# Substitutions at the interface between a nanobody and a phosphoesterase

The starting design was a nanobody (VHH) of 113 residues, modelled against a largely helical surface of its target, a phosphoesterase.

Target sequence: MIRILCLGDNHIPYRAKNTPKQIVNHLATLTKTELFDYTLFTGDLIMCPELIVLLKSKTKKKRFFSVLGNMDYHYGNRDSPIYHQLNLVFNTSDKIFIGLTHGSQIRPRGDHVQLEKFAIEKKINVIVSGHTHKEEVFLTKNGTLLINPGSATGAWSFVASGIPSFILLSINESNKEIHINLFQVQKNSRELMTLNFDFTFRNSKIL

Starting design: DVQLQASGGGSVQAGGSLRLSCVASQNIDSFYLMGWYRQVPGSQRERVALIAHDVTHLAGSVEGRFTISRDNAKNSIYLQMNNLKPEDSAVYYCRAFNGGGYWGQGTQVTVSS

Predicted complex (target, then binder):
Amino acid sequence: MIRILCLGDNHIPYRAKNTPKQIVNHLATLTKTELFDYTLFTGDLIMCPELIVLLKSKTKKKRFFSVLGNMDYHYGNRDSPIYHQLNLVFNTSDKIFIGLTHGSQIRPRGDHVQLEKFAIEKKINVIVSGHTHKEEVFLTKNGTLLINPGSATGAWSFVASGIPSFILLSINESNKEIHINLFQVQKNSRELMTLNFDFTFRNSKIL
Amino acid sequence: DVQLQASGGGSVQAGGSLRLSCVASQNIDSFYLMGWYRQVPGSQRERVALIAHDVTHLAGSVEGRFTISRDNAKNSIYLQMNNLKPEDSAVYYCRAFNGGGYWGQGTQVTVSS
């Protein structure tokens, strides 16, 4: 089982003060026995090295990847690429390609047709994007998986959900199952709400 | 309630060294992150160094001069400060994170030219 943490759009300190402790505590729970195989950070952290040190400590060495968000660039933070890709291999030698972008180039923001076009151009099966601050899991008719972990702080944007959230993407190398857990902070609760999505990979498509 | 006791501050001449210690009242394995911050009067506290397990981060202004480390057996983190500059003069605070953030009492560092 390959376990991929997807998280971003924290906007600390200008739109949020801290990542909610419910999220931080759940990251500890998820890594009690094993670190994440990868972390894909969607960008727009802004200025919070504390979160990066934490995420790296929960991820296998050299497996933390981040992309540049539009507000990162605005504040002069240019240490991350604008795109990153994971190429994973099943036990059958079939390959699944996962792209990471902030998604600020997608107009209108978060548009499914434009996200799928980007994925087809990059020849990827899964696109992990942010920018909207609206968490989402959507499978296109053509078998492209669009996922957005939302904002880990519930930070404002024009289309934001306002719900602090993140995603665990799990890929079973043996049977080609794909599992997504979308975690959302519940107001006045120590526990996260979890939405579960299950897919399979076959003939270079997600079903 | 978490108690953090910082010590090791003092006065040194520029180019000197100091080692700060922060002892926690509980096992530091229960914190997912610890670090050192500093404050000059009239300014906000600024991040100096962070540690989570073997992952560390140093502010650009101290990189190459300061080192953060931890000793689980002593429930402690340390800040080794070498080649000190007058600009490093501040009250240094240790901080621990366990769902929330906890601050220690400060220790004064004074570097004279």
């Amino acid at each position: 089982m390959i376990r991929i943490l997807c998280l971003g759009d924290n906007h600390i300190p200008y739109r949020a003060k801290n990542t909610p402790k419910q999220i931080v505590n759940h990251l500890a729970t998820l890594t009690k026995t094993e670190l994440f195989d990868y972390t894909l950070f969607t960008g727009d952290l802004i200025m919070c090295p504390e979160l990066i040190v934490l995420l790296k400590s929960k991820t296998k060495k050299k497996r933390f990847f981040s992309v540049l968000g539009n507000m990162d660039y605005h504040y002069g933070n240019r240490d991350s690429p604008i795109y990153h890709q994971l190429n994973l291999v099943f036990n059958t030698s079939d390959k699944i390609f996962i792209g990471l972008t902030h998604g600020s180039q997608i107009r209108p923001r978060g548009d499914h047709v434009q996200l799928e076009k980007f994925a087809i151009e990059k020849k990827i099966n899964v696109i992990v994007s942010g920018h909207t601050h609206k968490e989402e899991v959507f499978l296109t008719k053509n078998g492209t998986l669009l996922i957005n972990p939302g904002s880990a702080t519930g930070a404002w944007s024009f289309v934001a959900s306002g719900i602090p959230s993140f995603i665990l993407l799990s890929i079973n190398e043996s049977n080609k199952e794909i599992h997504i857990n979308l975690f959302q902070v519940q107001k006045n609760s120590r526990e996260l709400m979890t939405l579960n999505f299950d897919f399979t990979f076959r003939n270079s498509k997600i079903l | 309630d978490v108690q953090l006791q910082a010590s090791g501050g003092g006065s040194v001449q520029a180019g000197g060294s100091l080692r700060l210690s922060c002892v926690a009242s509980q096992n530091i394995d229960s914190f997912y992150l610890m670090g050192w911050y500093r404050q000059v009067p009239g300014s906000q506290r600024e991040r100096v160094a962070l540690i989570a397990h073997d992952v560390t981060h140093l502010a650009g202004s101290v990189e190459g001069r300061f080192t953060i480390s931890r000793d689980n057996a002593k429930n402690s983190i340390y800040l080794q400060m070498n080649n000190l500059k007058p600009e490093d003069s501040a009250v240094y605070y240790c901080r621990a994170f366990n769902g929330g953030g906890y601050w220690g009492q400060g220790t004064q560092v004074t570097v004279s030219s």

Residues are numbered sequentially along each chain, without an antibody numbering scheme. Every structure and outcome described here was computed, and none was confirmed by experiment.

The binder's L33 in CDR1 and L50 in CDR2 lay against the target's E50 and V53, with L50 also reaching P49. From the framework, Y37 hydrogen-bonded to target E50, while R47 formed a salt bridge with it and touched P49. In CDR2, V55 met the target's V53, K56 and S57, H57 rested on P49 and V53, and D54 paired with K61. Y32 in CDR1 covered the target's V24 and L54.

## 1. Candidate L50Y

L50Y, in CDR2, was predicted to weaken binding greatly. The leucine had fitted against the target's P49, E50 and V53, whereas the tyrosine variant could not be placed reliably. A large, rigid ring may have lacked room there. The starting sequence remained the working design.

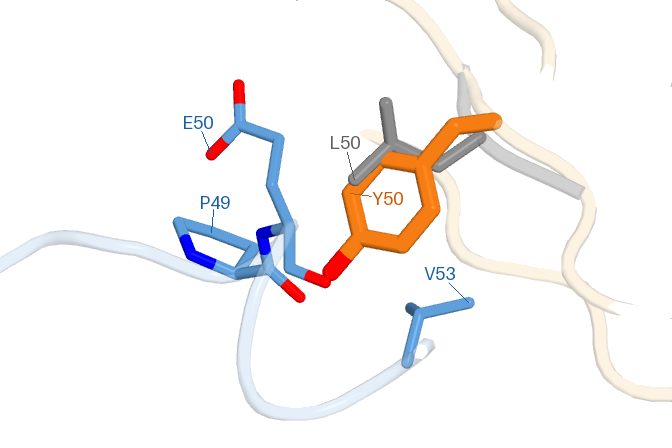
L50Y laid onto the earlier pose, with the old side chain gray, the new one orange and target P49, E50 and V53 blue. The close-ups each come from a single predicted structure, whose polar contacts are dashed; the text counts only contacts that most of the models share.

## 2. Candidate F97Y

After F97Y, in CDR3, the modelled interface was plausibly about as stable as before. Either ring only grazed target E50, so the added hydroxyl apparently had little to engage. The substitution was not kept.

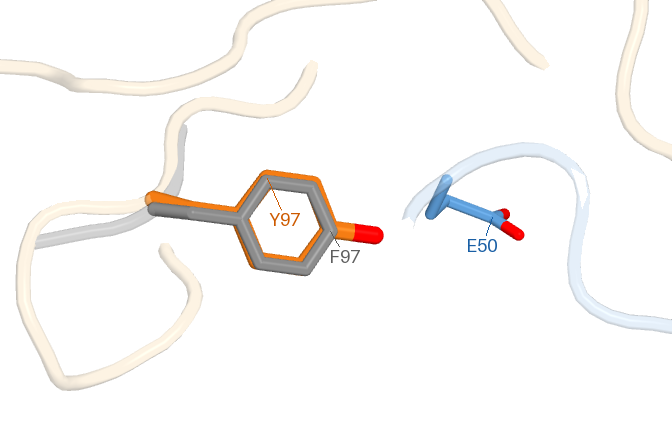
F97Y beside target E50.

## 3. Candidate Y32E and G99R

The variant combining Y32E in CDR1 with G99R in CDR3 seemed, as modelled, a weaker binder and was set aside. Position 32 exchanged nonpolar contact with target V24 and L54 for a salt bridge to K58. R99 made a backbone hydrogen bond to target K21, where glycine had only brushed K21 and N25. The new polar contacts did not make up for whatever the pair cost, but that cost could not be assigned to either substitution.

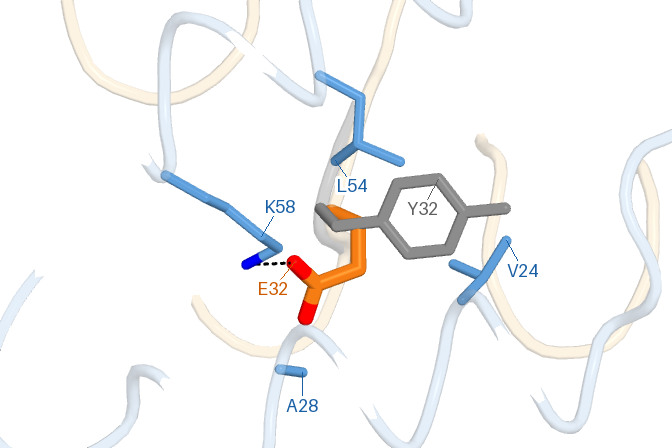
Y32E with target V24, A28, L54 and K58.

## 4. Candidate Y32I and G99T

With Y32I and G99T, the complex was expected to be far less stable. Isoleucine retained target L54 but lost V24, and threonine made only glancing contact with K21. Shorter reach at position 32 or a branched residue in place of the flexible glycine could have been responsible. Neither was retained.

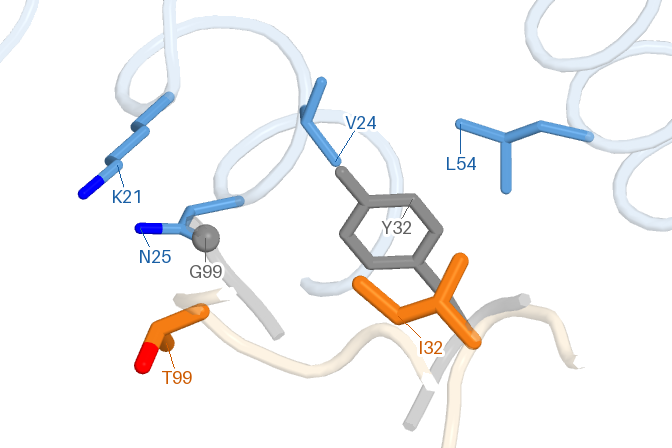
Y32I and G99T with target K21, V24, N25 and L54.

## 5. Candidate Y32L

Carrying Y32L, the binder was probably no different in predicted affinity from the working design, which kept its tyrosine. Leucine merely skimmed target V24, A28, L54 and K58. Since this looser fit was tolerated, the aromatic ring seemed dispensable.

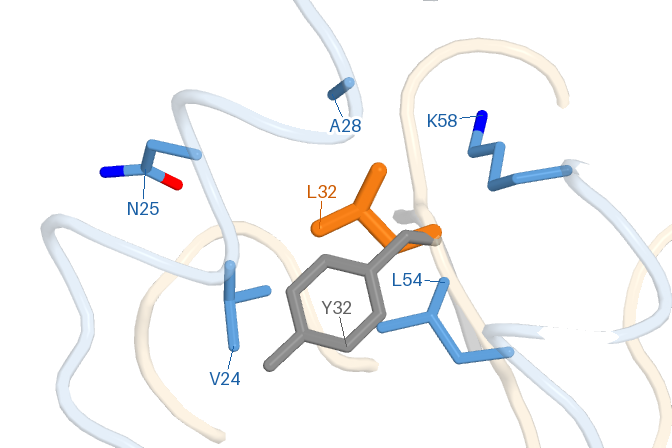
Y32L among target V24, N25, A28, L54 and K58.

## 6. Candidate Y32F and V55P

When Y32F and V55P were modelled together, the complex was severely destabilized, and the pair was discarded. No dependable arrangement emerged to show what became of the contacts of Y32 with target V24 and L54, or of V55 with V53, K56 and S57. Phenylalanine removes only a hydroxyl, whereas proline constrains the backbone, so distortion of CDR2 was the likelier cause, although it was not isolated.

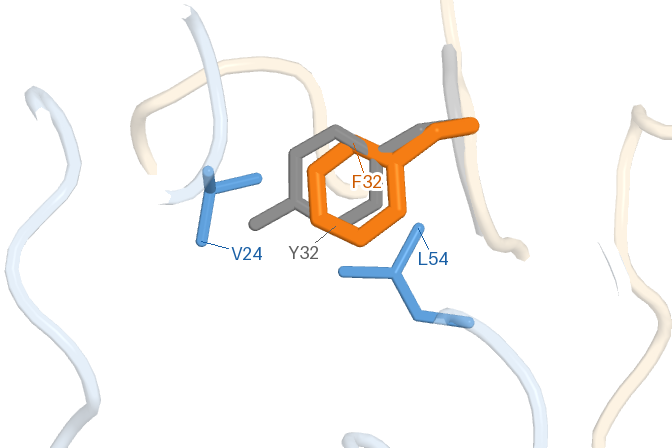
Y32F laid onto the earlier pose, beside target V24 and L54.

## 7. Candidate L50D

L50D sharply weakened predicted binding and was rejected. As with tyrosine, the binder found no convincing position on the target. Aspartate would have brought a negative charge near target E50 and withdrawn nonpolar surface from P49 and V53. Together, the two replacements suggested that both the size and the hydrophobicity of leucine mattered.

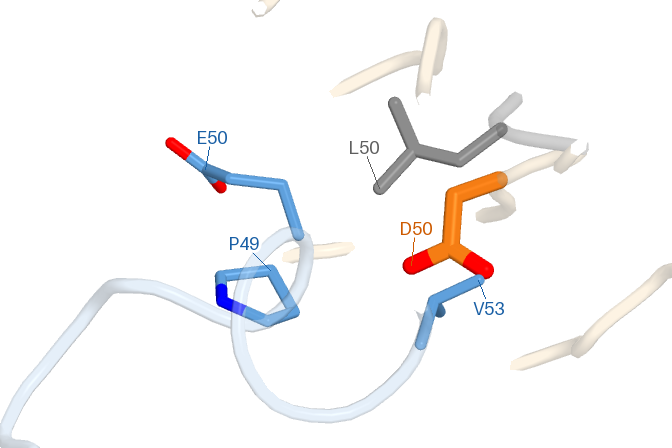
L50D with target P49, E50 and V53.

## 8. Candidate H57D and G100D

After H57D in CDR2 and G100D in CDR3, the computed interface was plausibly more stable, and this candidate became the working design. D100 formed a salt bridge with target K21, where glycine had made no lasting contact. D57 kept the histidine's contact with target V53 but gave up P49. Elsewhere, the binder's F97 settled against target V24, while R47 lost its packing and salt bridge with E50. The new charge pair was an attractive explanation, but the two substitutions were not separated here.

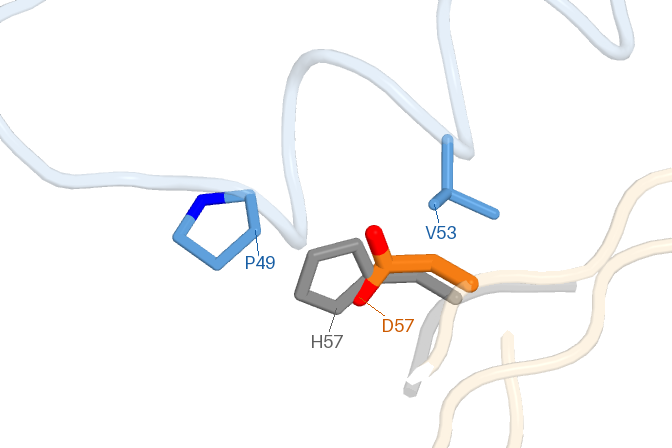
H57D beside target P49 and V53.

## 9. Candidate Y32E

Modelled in complex with the target, the Y32E variant seemed to bind about as well as the working design and was not adopted. By this stage Y32 lay against target V24, N25, A28 and L54 and hydrogen-bonded to N25. Glutamate kept L54 and added a salt bridge to K58, which may have offset the losses. This hinted that G99R had contributed to the decline in candidate 3, although the backgrounds differed.

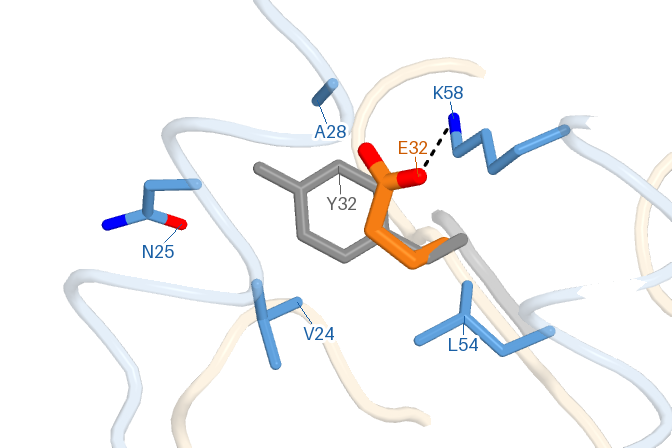
Y32E among target V24, N25, A28, L54 and K58.

## 10. Candidate D100H

Once the binder acquired D100H, the complex was predicted to be much less stable. The salt bridge to target K21 dwindled to a faint contact, and the binder's F97 lost its hold on V24. This single substitution supported the inference that a negative charge here secured CDR3 against the lysine, which a mostly neutral histidine could not do. D100 stayed.

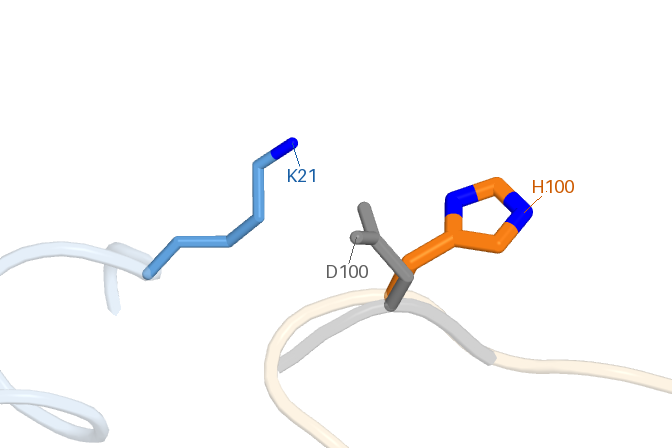
D100H beside target K21.

## 11. Candidate L33R

Carrying L33R in CDR1, the nanobody was computed to be probably a far weaker binder than the working design. Leucine had nestled against target E50 and V53, and the arginine variant yielded no trustworthy binding geometry. Despite the nearby glutamate, a long, charged side chain apparently could not replace a compact nonpolar one, and L33 was kept.

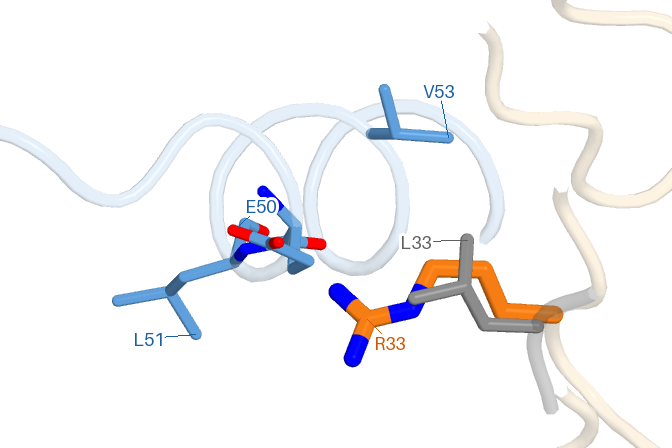
L33R laid onto the earlier pose, with target E50, L51 and V53.

## 12. Candidate G99D

When G99D was modelled, the complex was strongly destabilized, so glycine was retained. Aspartate pressed against target K21, which glycine had only brushed, but formed no salt bridge. The binder's Y32 lost its hydrogen bond to N25 and its contact with A28, and F97 shifted from target V24 to E50. A side chain at position 99 may have disturbed the loop's fit, consistent with the candidates containing G99R and G99T.

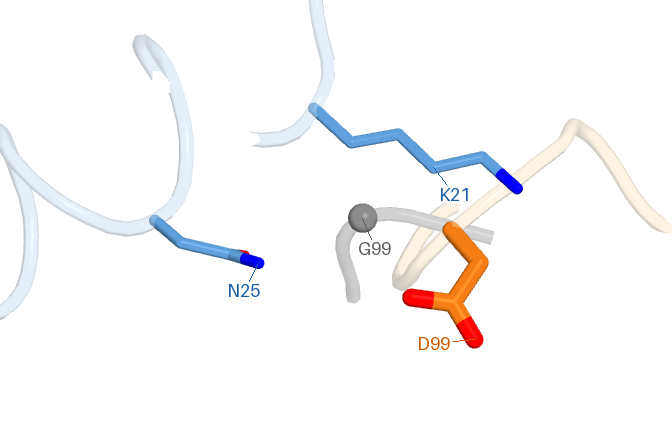
G99D with target K21 and N25.

## 13. Candidate F97Y

F97Y was predicted to strengthen binding and entered the working design. Both rings lay against target V24 and L54, so the contacts did not explain the gain. The same substitution had been neutral in candidate 2, when the ring only grazed E50, suggesting that its value depended on the surroundings established by H57D and G100D.

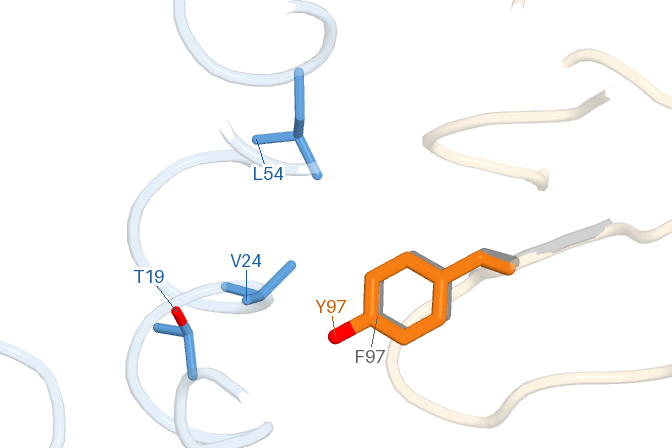
F97Y with target T19, V24 and L54.

## 14. Candidate G101D

After G101D, in CDR3, the modelled interface was plausibly more stable, and the substitution was carried forward. Neither residue touched the target consistently, leaving no direct explanation. Aspartate might have restricted the loop or complemented the positive charge around target K21 from a distance.

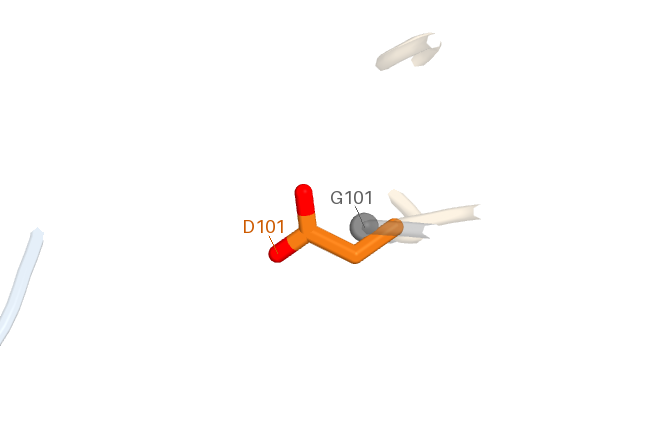
G101D, with no target residue close enough to be drawn.

## 15. Candidate L33S

The L33S variant appeared in the prediction to be a far weaker binder and was dropped. Serine sustained neither of the leucine's contacts with target E50 and V53, and the binder's Y97 lost its contact with L54. With both a small polar residue and a large charged one disfavored, position 33 seemed to need hydrophobic bulk.

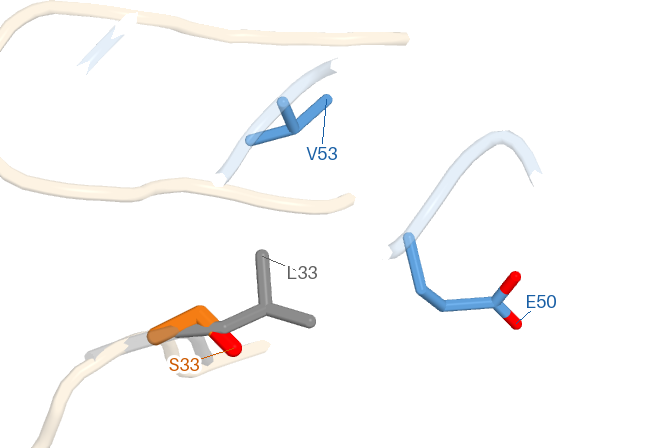
L33S beside target E50 and V53.

## The final design and the target's preferences

The best design was candidate 14, which carried H57D, F97Y, G100D and G101D. Its predicted binding was far better than that of the starting design, and its interface was modelled with confidence.

Final design: DVQLQASGGGSVQAGGSLRLSCVASQNIDSFYLMGWYRQVPGSQRERVALIAHDVTDLAGSVEGRFTISRDNAKNSIYLQMNNLKPEDSAVYYCRAYNGDDYWGQGTQVTVSS

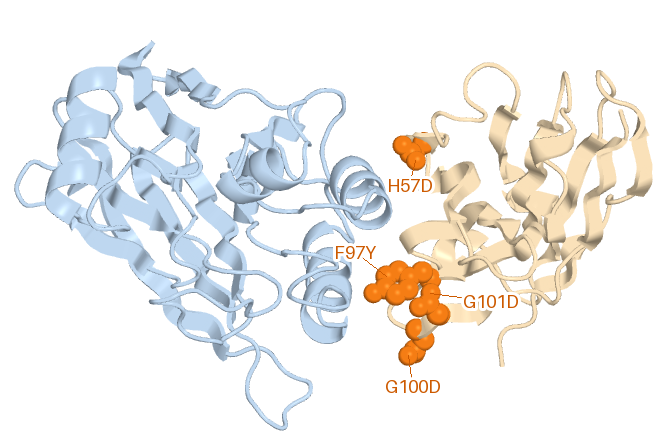
The whole final complex, with the target pale blue, the binder pale orange and the side chains that differ from the start as orange spheres.

The predictions favored leucines at binder positions 33 and 50, covering the target's surface around E50 and V53. Around them, Y37 hydrogen-bonded to target E50, R47 touched P49, V55 met V53, K56 and S57, and D57 rested on V53, although none of these supporting positions was varied alone. In CDR3, the predictions favored an aspartate at 100 paired with target K21, a tyrosine at 97 once the ring lay against V24 and L54, a glycine at 99 and, for unclear reasons, an aspartate at 101. Position 32 was more permissive, accepting leucine or glutamate without benefit.

The modelling argued against charged, small polar or oversized replacements for the central leucines, against removing the charge at 100 and against adding a side chain at 99. More tentatively, it disfavored proline at 55 and isoleucine at 32, each seen only alongside another substitution. A nearby opposite charge on the target was not sufficient reason to add a charged residue: the favored designs gained theirs while leaving the nonpolar core of the interface intact.